A phenylalanine in a run of hydrophobic strand residues is the landmark of this site on a Rieske domain-containing protein from Thioflexithrix psekupsensis. The binder is a nanobody. All structures and effects described here come from computation, not from experiment.

Target sequence: MTQLDTDWLPLAELYQIPEQGCLFILVNDDLLLVGREGENVHCFEAKCPHLGYSLELGQVNGDSITCPFHKYRFSLKDGHCRNAICDNLTRYEVKIENQHAFVKFNR

Starting nanobody: QVQLQESGGGLVQAGGSLRLSCAASGGTSGILRMAWFRQAPGKAREFAAGILVYSGATDYEDSVKGRFTISRDNAKNTMYLQMNSLKPEDTAVYYCAAQVRYYGGGFGDESEYDYWGKGTQVTVSS

Numbering is sequential along each chain, not by an antibody scheme. Mutations are always in the nanobody, and each trial is compared with the working design, the best so far.

## Trial 1

Q: In CDR3, R101 rests on target L23 and G104 grazes F24, while A57 in CDR2 makes no lasting contact. What do A57G, R101I and G104P do together?

A: Predicted binding is stronger, and this becomes the working design. I101 meets target L23 and I25, and P104 lies against C22, F24 and V60, although nanobody L32 loses target L26. Added nonpolar contact probably helps, but no mutation can be credited alone.

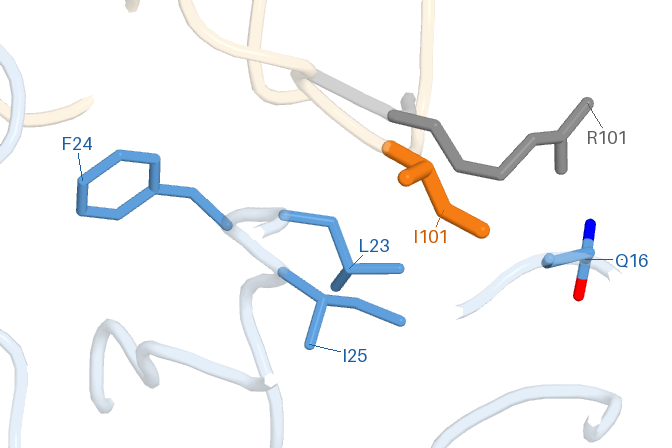
R101I beside target Q16, L23, F24 and I25, with the old side chain gray, the new one orange and the target blue. Each close-up shows one of several predicted models, with close polar atoms joined by dashes; only those that persist from model to model count as bonds in the text.

## Trial 2

Q: L52 in CDR2 leans on target E56 and L57. How does L52V fare?

A: Predicted affinity falls sharply, and no reliable binding arrangement emerges. Valine may be too short to reach these loop residues.

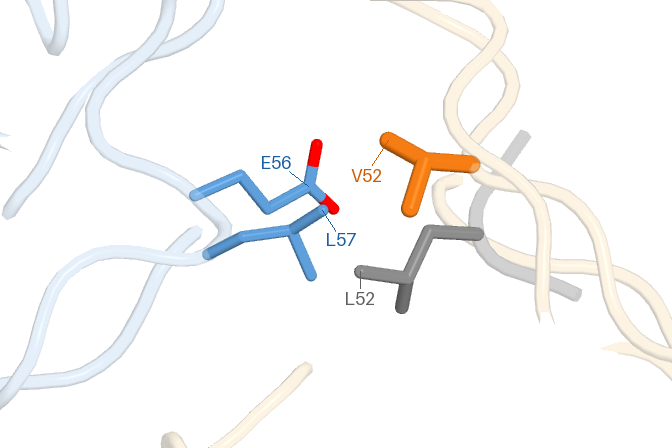
L52V with target E56 and L57.

## Trial 3

Q: Y102 in CDR3 forms a backbone-to-backbone hydrogen bond with target F24 and touches F24 and E56. What follows from Y102F?

A: Predicted binding is weaker. F102 keeps the same contacts, so they do not explain why the hydroxyl seems to matter.

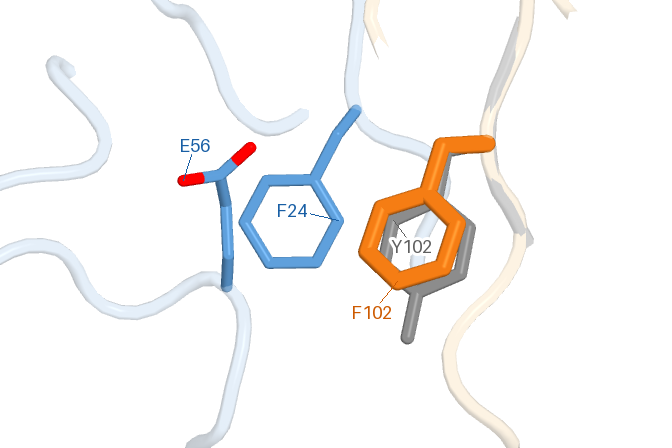
Y102F with target F24 and E56.

## Trial 4

Q: V100 in CDR3 just brushes target I25. What does V100H do?

A: The modelled interface improves, and H100 joins the working design. It lightly touches target F24, I25 and L26, while nanobody Y54 gains contact with E56 and Y103 loses P18. The larger ring may help by adjusting how the loops sit.

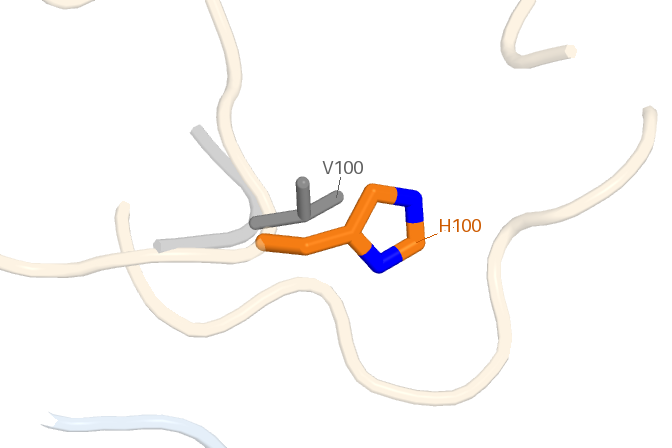
V100H, with no target residue close enough to draw.

## Trial 5

Q: L32 in CDR1 contacts target F24, I25 and L31. In CDR2, Y54 contacts target L26, L31 and E56, and S55 hydrogen-bonds to E56. What about L32Y, Y54R and S55L?

A: The combination is predicted to be severely damaging, leaving no dependable model of the complex. It alters both hydrophobic and polar contacts, and this trial cannot separate the effects.

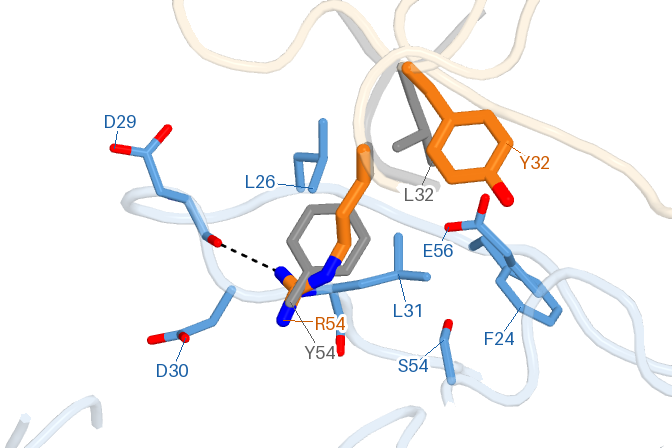
L32Y and Y54R near target F24, L26, L31 and E56.

## Trial 6

Q: H100 skims target F24, I25 and L26; I101 meets Q16, L23 and I25; P104 meets C22, F24 and V60. How do H100V, I101Y and P104S fare?

A: Predicted affinity decreases steeply, and the nanobody cannot be placed with confidence. Replacing proline with small, polar serine may loosen CDR3, though the other mutations could contribute.

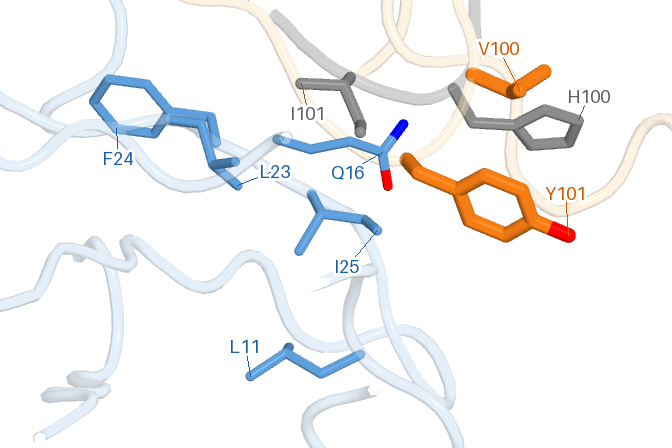
I101Y and H100V laid onto the earlier pose, near target Q16, L23, F24 and I25.

## Trial 7

Q: L32 sits against target F24, I25 and L31. What does L32Y do alone?

A: Predicted binding is far weaker, with no trustworthy pose. Tyrosine is probably too bulky for this hydrophobic spot, and this mutation could suffice to explain trial 5.

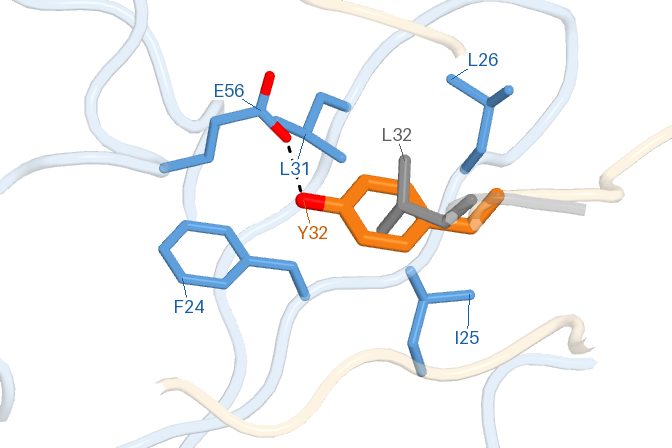
L32Y among target F24, I25, L26 and L31.

## Trial 8

Q: I101 touches target Q16, L23 and I25, Y102 pairs with F24, and Y103 lies on Q16 and L23, hydrogen-bonding to the Q16 backbone. What comes of I101P, Y102W and Y103H?

A: The modelled interface deteriorates badly, and no clear docking remains. Proline might distort the backbone beside the F24 pairing, but either ring replacement could also be responsible.

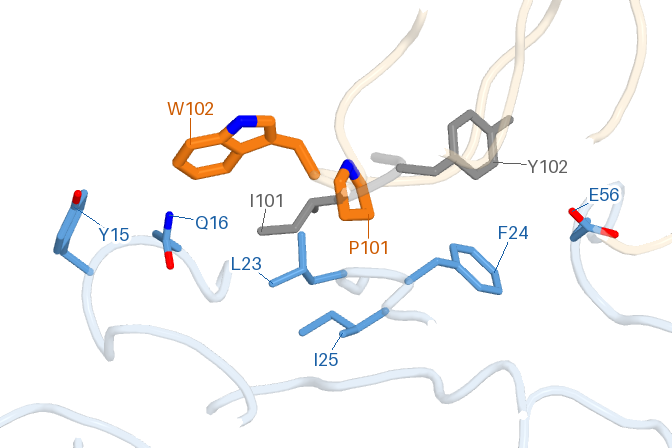
I101P and Y102W near target Q16, L23, F24 and I25.

## Trial 9

Q: P104 nestles against target C22, F24 and V60. How does P104V compare?

A: Predicted affinity drops greatly, and the complex becomes uncertain. Valine is similarly sized and nonpolar, so proline's ring shape and backbone constraint likely matter more than hydrophobicity alone.

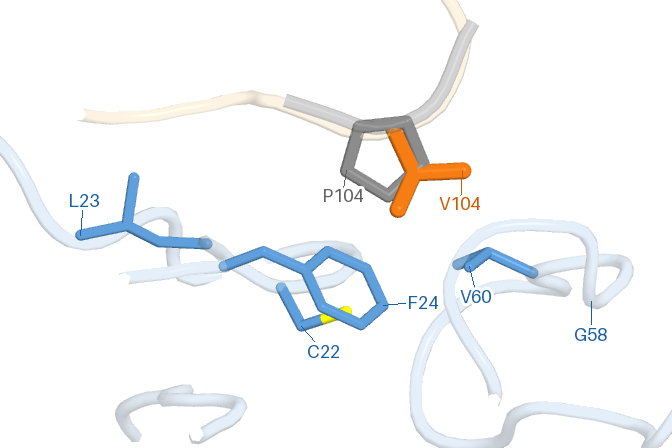
P104V with target C22, F24 and V60.

## Trial 10

Q: G30 in CDR1 grazes target L26, H100 skims F24, I25 and L26, and P104 contacts C22, F24 and V60. What do G30S, H100E and P104G do?

A: They are predicted to be highly damaging, and no convincing pose is found. The starting design docks with G104, so the charge of E100 beside a hydrophobic strand may share the blame.

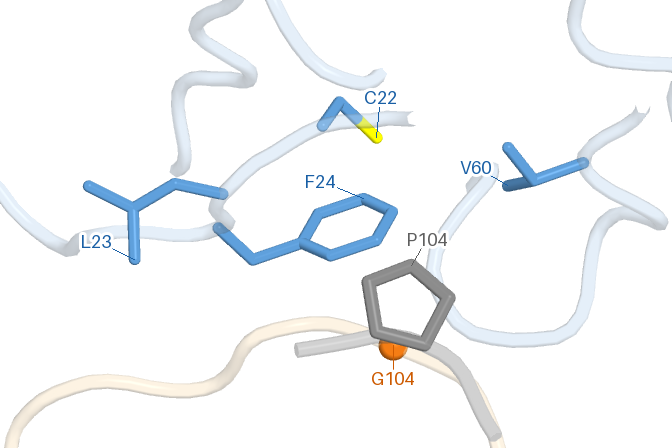
P104G with target C22, L23, F24 and V60.

## Trial 11

Q: Y103 touches target Q16 and L23 and hydrogen-bonds to the Q16 backbone. What happens with Y103R?

A: Predicted binding is much weaker, without a reliable arrangement. Arginine can donate hydrogen bonds, but probably cannot replace a flat ring against target L23.

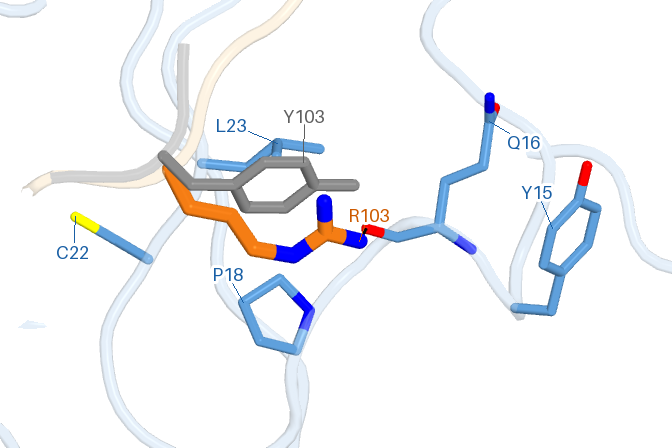
Y103R near target Q16, P18 and L23.

## Trial 12

Q: Y54 contacts target L26, L31 and E56, H100 brushes F24, I25 and L26, and I101 meets Q16, L23 and I25. How do Y54R, H100V and I101Y fare?

A: Predicted affinity decreases. R54 keeps only target L26, V100 loses F24 and Y101 loses Q16, though nanobody Y103 regains P18. The complex still forms in the model with V100 and Y101, which points to P104S as a major factor in trial 6.

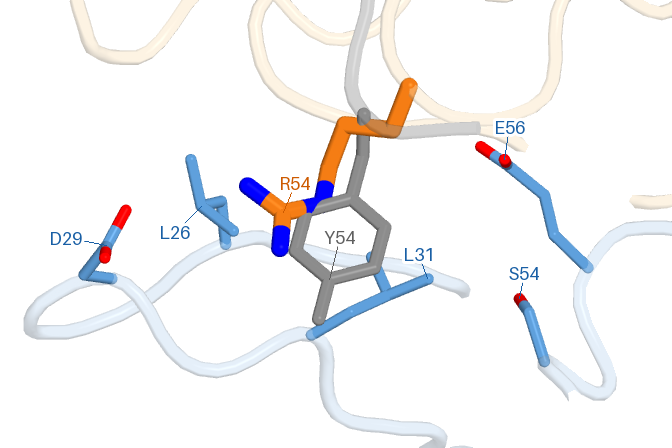
Y54R near target L26, D29, L31 and E56.

## Trial 13

Q: L52 touches target E56, Y103 engages Q16 and L23, and P104 meets C22, F24 and V60. What results from L52V, Y103F and P104F?

A: The modelled interface deteriorates severely, and placement is unreliable. L52V is already predicted to be very damaging alone, so the roles of the new phenylalanines stay unresolved.

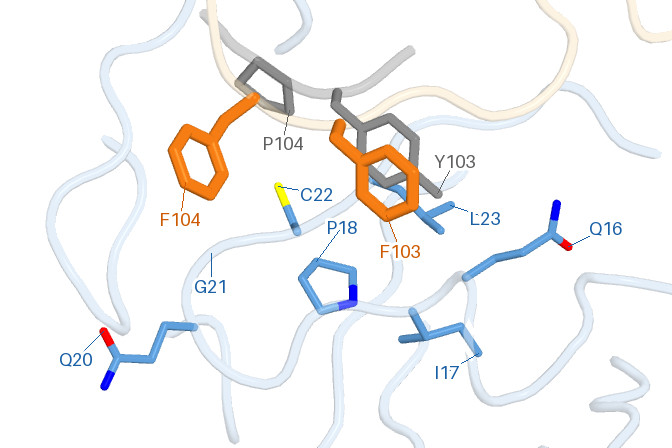
P104F and Y103F laid onto the earlier pose, near target Q16, P18, C22 and L23.

## Trial 14

Q: Y54 spans target L26, L31 and E56. What is the effect of Y54L?

A: Predicted affinity falls. L54 retains only target L31, suggesting that a broad ring covers this patch better than either leucine or arginine.

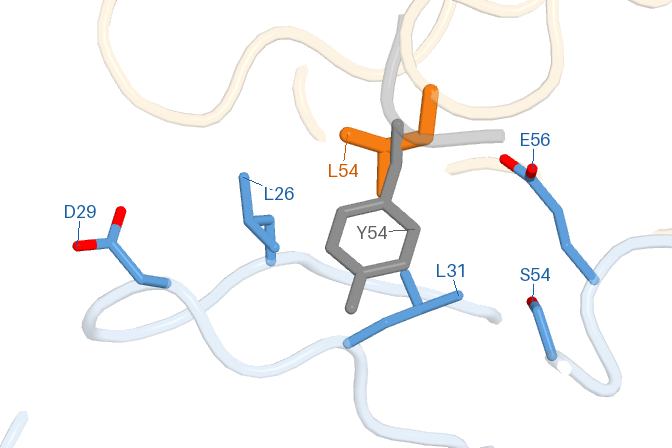
Y54L near target L26, L31 and E56.

## Trial 15

Q: R33 in CDR1 and Q99 and F107 in CDR3 have no persistent contact with the target. What do R33Q, Q99G and F107L do?

A: Together they are predicted to be advantageous, and all enter the working design. The new residues also stay off the target, but nanobody L32 regains target L26 and Y103 regains P18. The effect is presumably indirect, through loop shape, and cannot be assigned to one mutation.

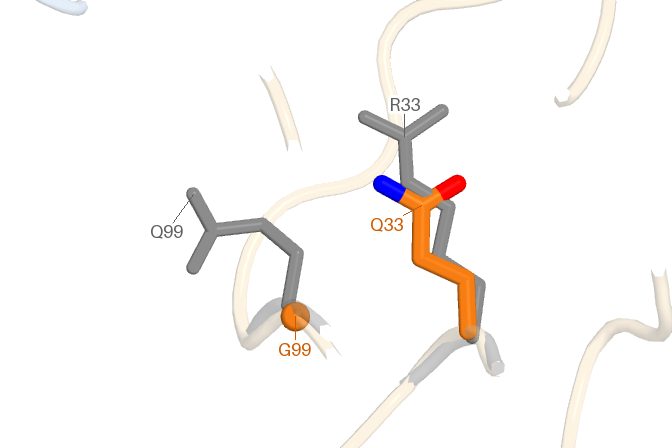
R33Q and Q99G, with no target residue close enough to draw.

## Trial 16

Q: G30 lightly touches target L26. How does G30K fare?

A: Predicted affinity is essentially unchanged, and the working design keeps G30. K30 makes no lasting contact and probably points into solvent.

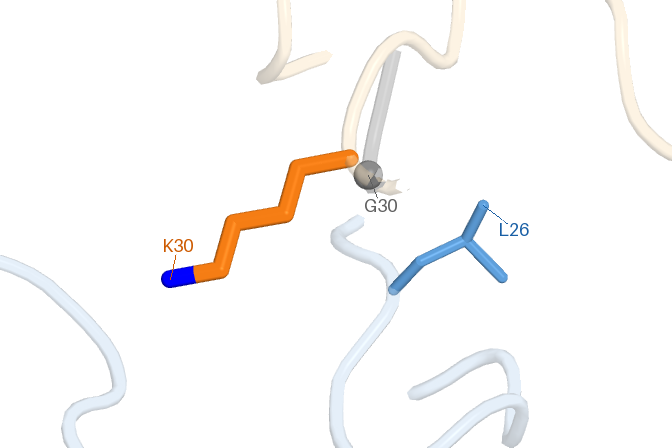
G30K with target L26.

## Trial 17

Q: G30 grazes target L26, L52 touches E56, and Y102 pairs with and rests on F24. What follows from G30L, L52R and Y102L?

A: Predicted binding is far weaker. R52 forms a salt bridge with target E56 and touches L57, L102 keeps its hold on F24 and adds E56, and L30 skims L26. However, nanobody L32 loses target F24, and S55 loses its backbone hydrogen bond to E56. These losses may outweigh the new charge pair.

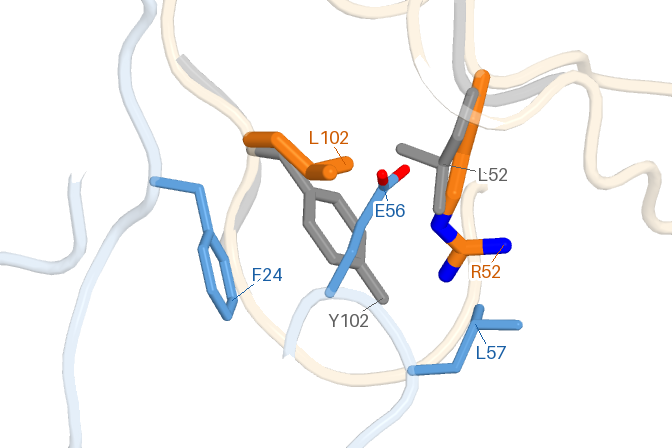
Y102L and L52R with target F24, E56 and L57.

## Trial 18

Q: L32 contacts target F24, I25, L26 and L31, Y102 pairs with F24, and P104 meets C22, F24 and V60. What do L32W, Y102W and P104W do?

A: Predicted affinity falls dramatically, with no credible pose. The tryptophans likely overcrowd the area around target F24.

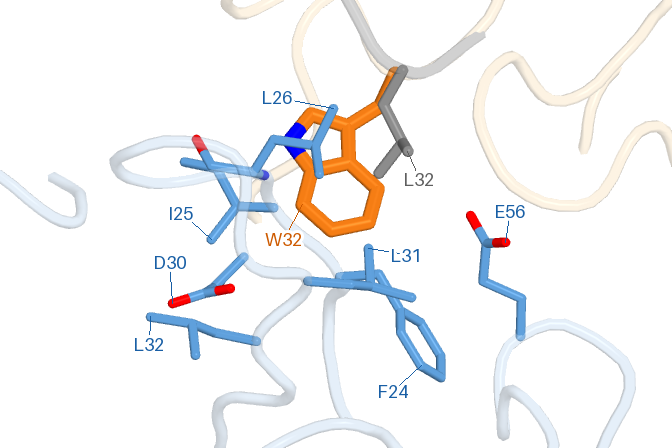
L32W laid onto the earlier pose, near target F24, I25, L26 and L31.

## The final design

The best design comes from trial 15 and carries R33Q, A57G, Q99G, V100H, R101I, G104P and F107L. Its predicted binding is far stronger than the starting nanobody's, and its interface is modelled with confidence.

Final sequence: QVQLQESGGGLVQAGGSLRLSCAASGGTSGILQMAWFRQAPGKAREFAAGILVYSGGTDYEDSVKGRFTISRDNAKNTMYLQMNSLKPEDTAVYYCAAGHIYYPGGLGDESEYDYWGKGTQVTVSS

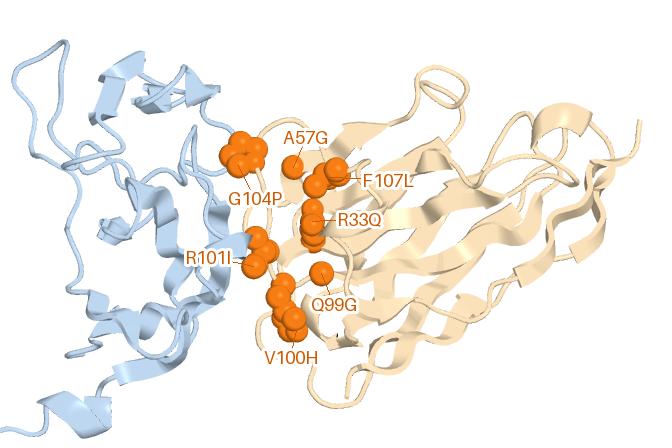
The final complex, with the target pale blue, the nanobody pale orange and the mutated side chains as orange spheres.

## What this target wants

The predictions favor close-fitting coverage of the target strand from L23 to L26, centered on F24. Nanobody Y102 pairs with the F24 backbone, and tyrosine outperforms phenylalanine there. Beside it, the models favor I101 against target L23 and I25, Y103 reaching Q16 and P18, and a rigid P104 against C22, F24 and V60. Histidine is preferred to valine at nanobody position 100, despite only light contact.

In the other loops, the predictions favor leucine at nanobody positions 32 and 52 and an aromatic Y54 over target L26 and L31. Nanobody S55 supplies hydrogen bonds to target E56, though it is never tested alone. Residues away from the interface may help indirectly, and nanobody position 30 accepts lysine.

The predictions argue against bulky rings at nanobody position 32, valine at 52 or 104, and arginine at 103. They also suggest that a salt bridge to target E56 is no guarantee of improvement when existing contacts are lost.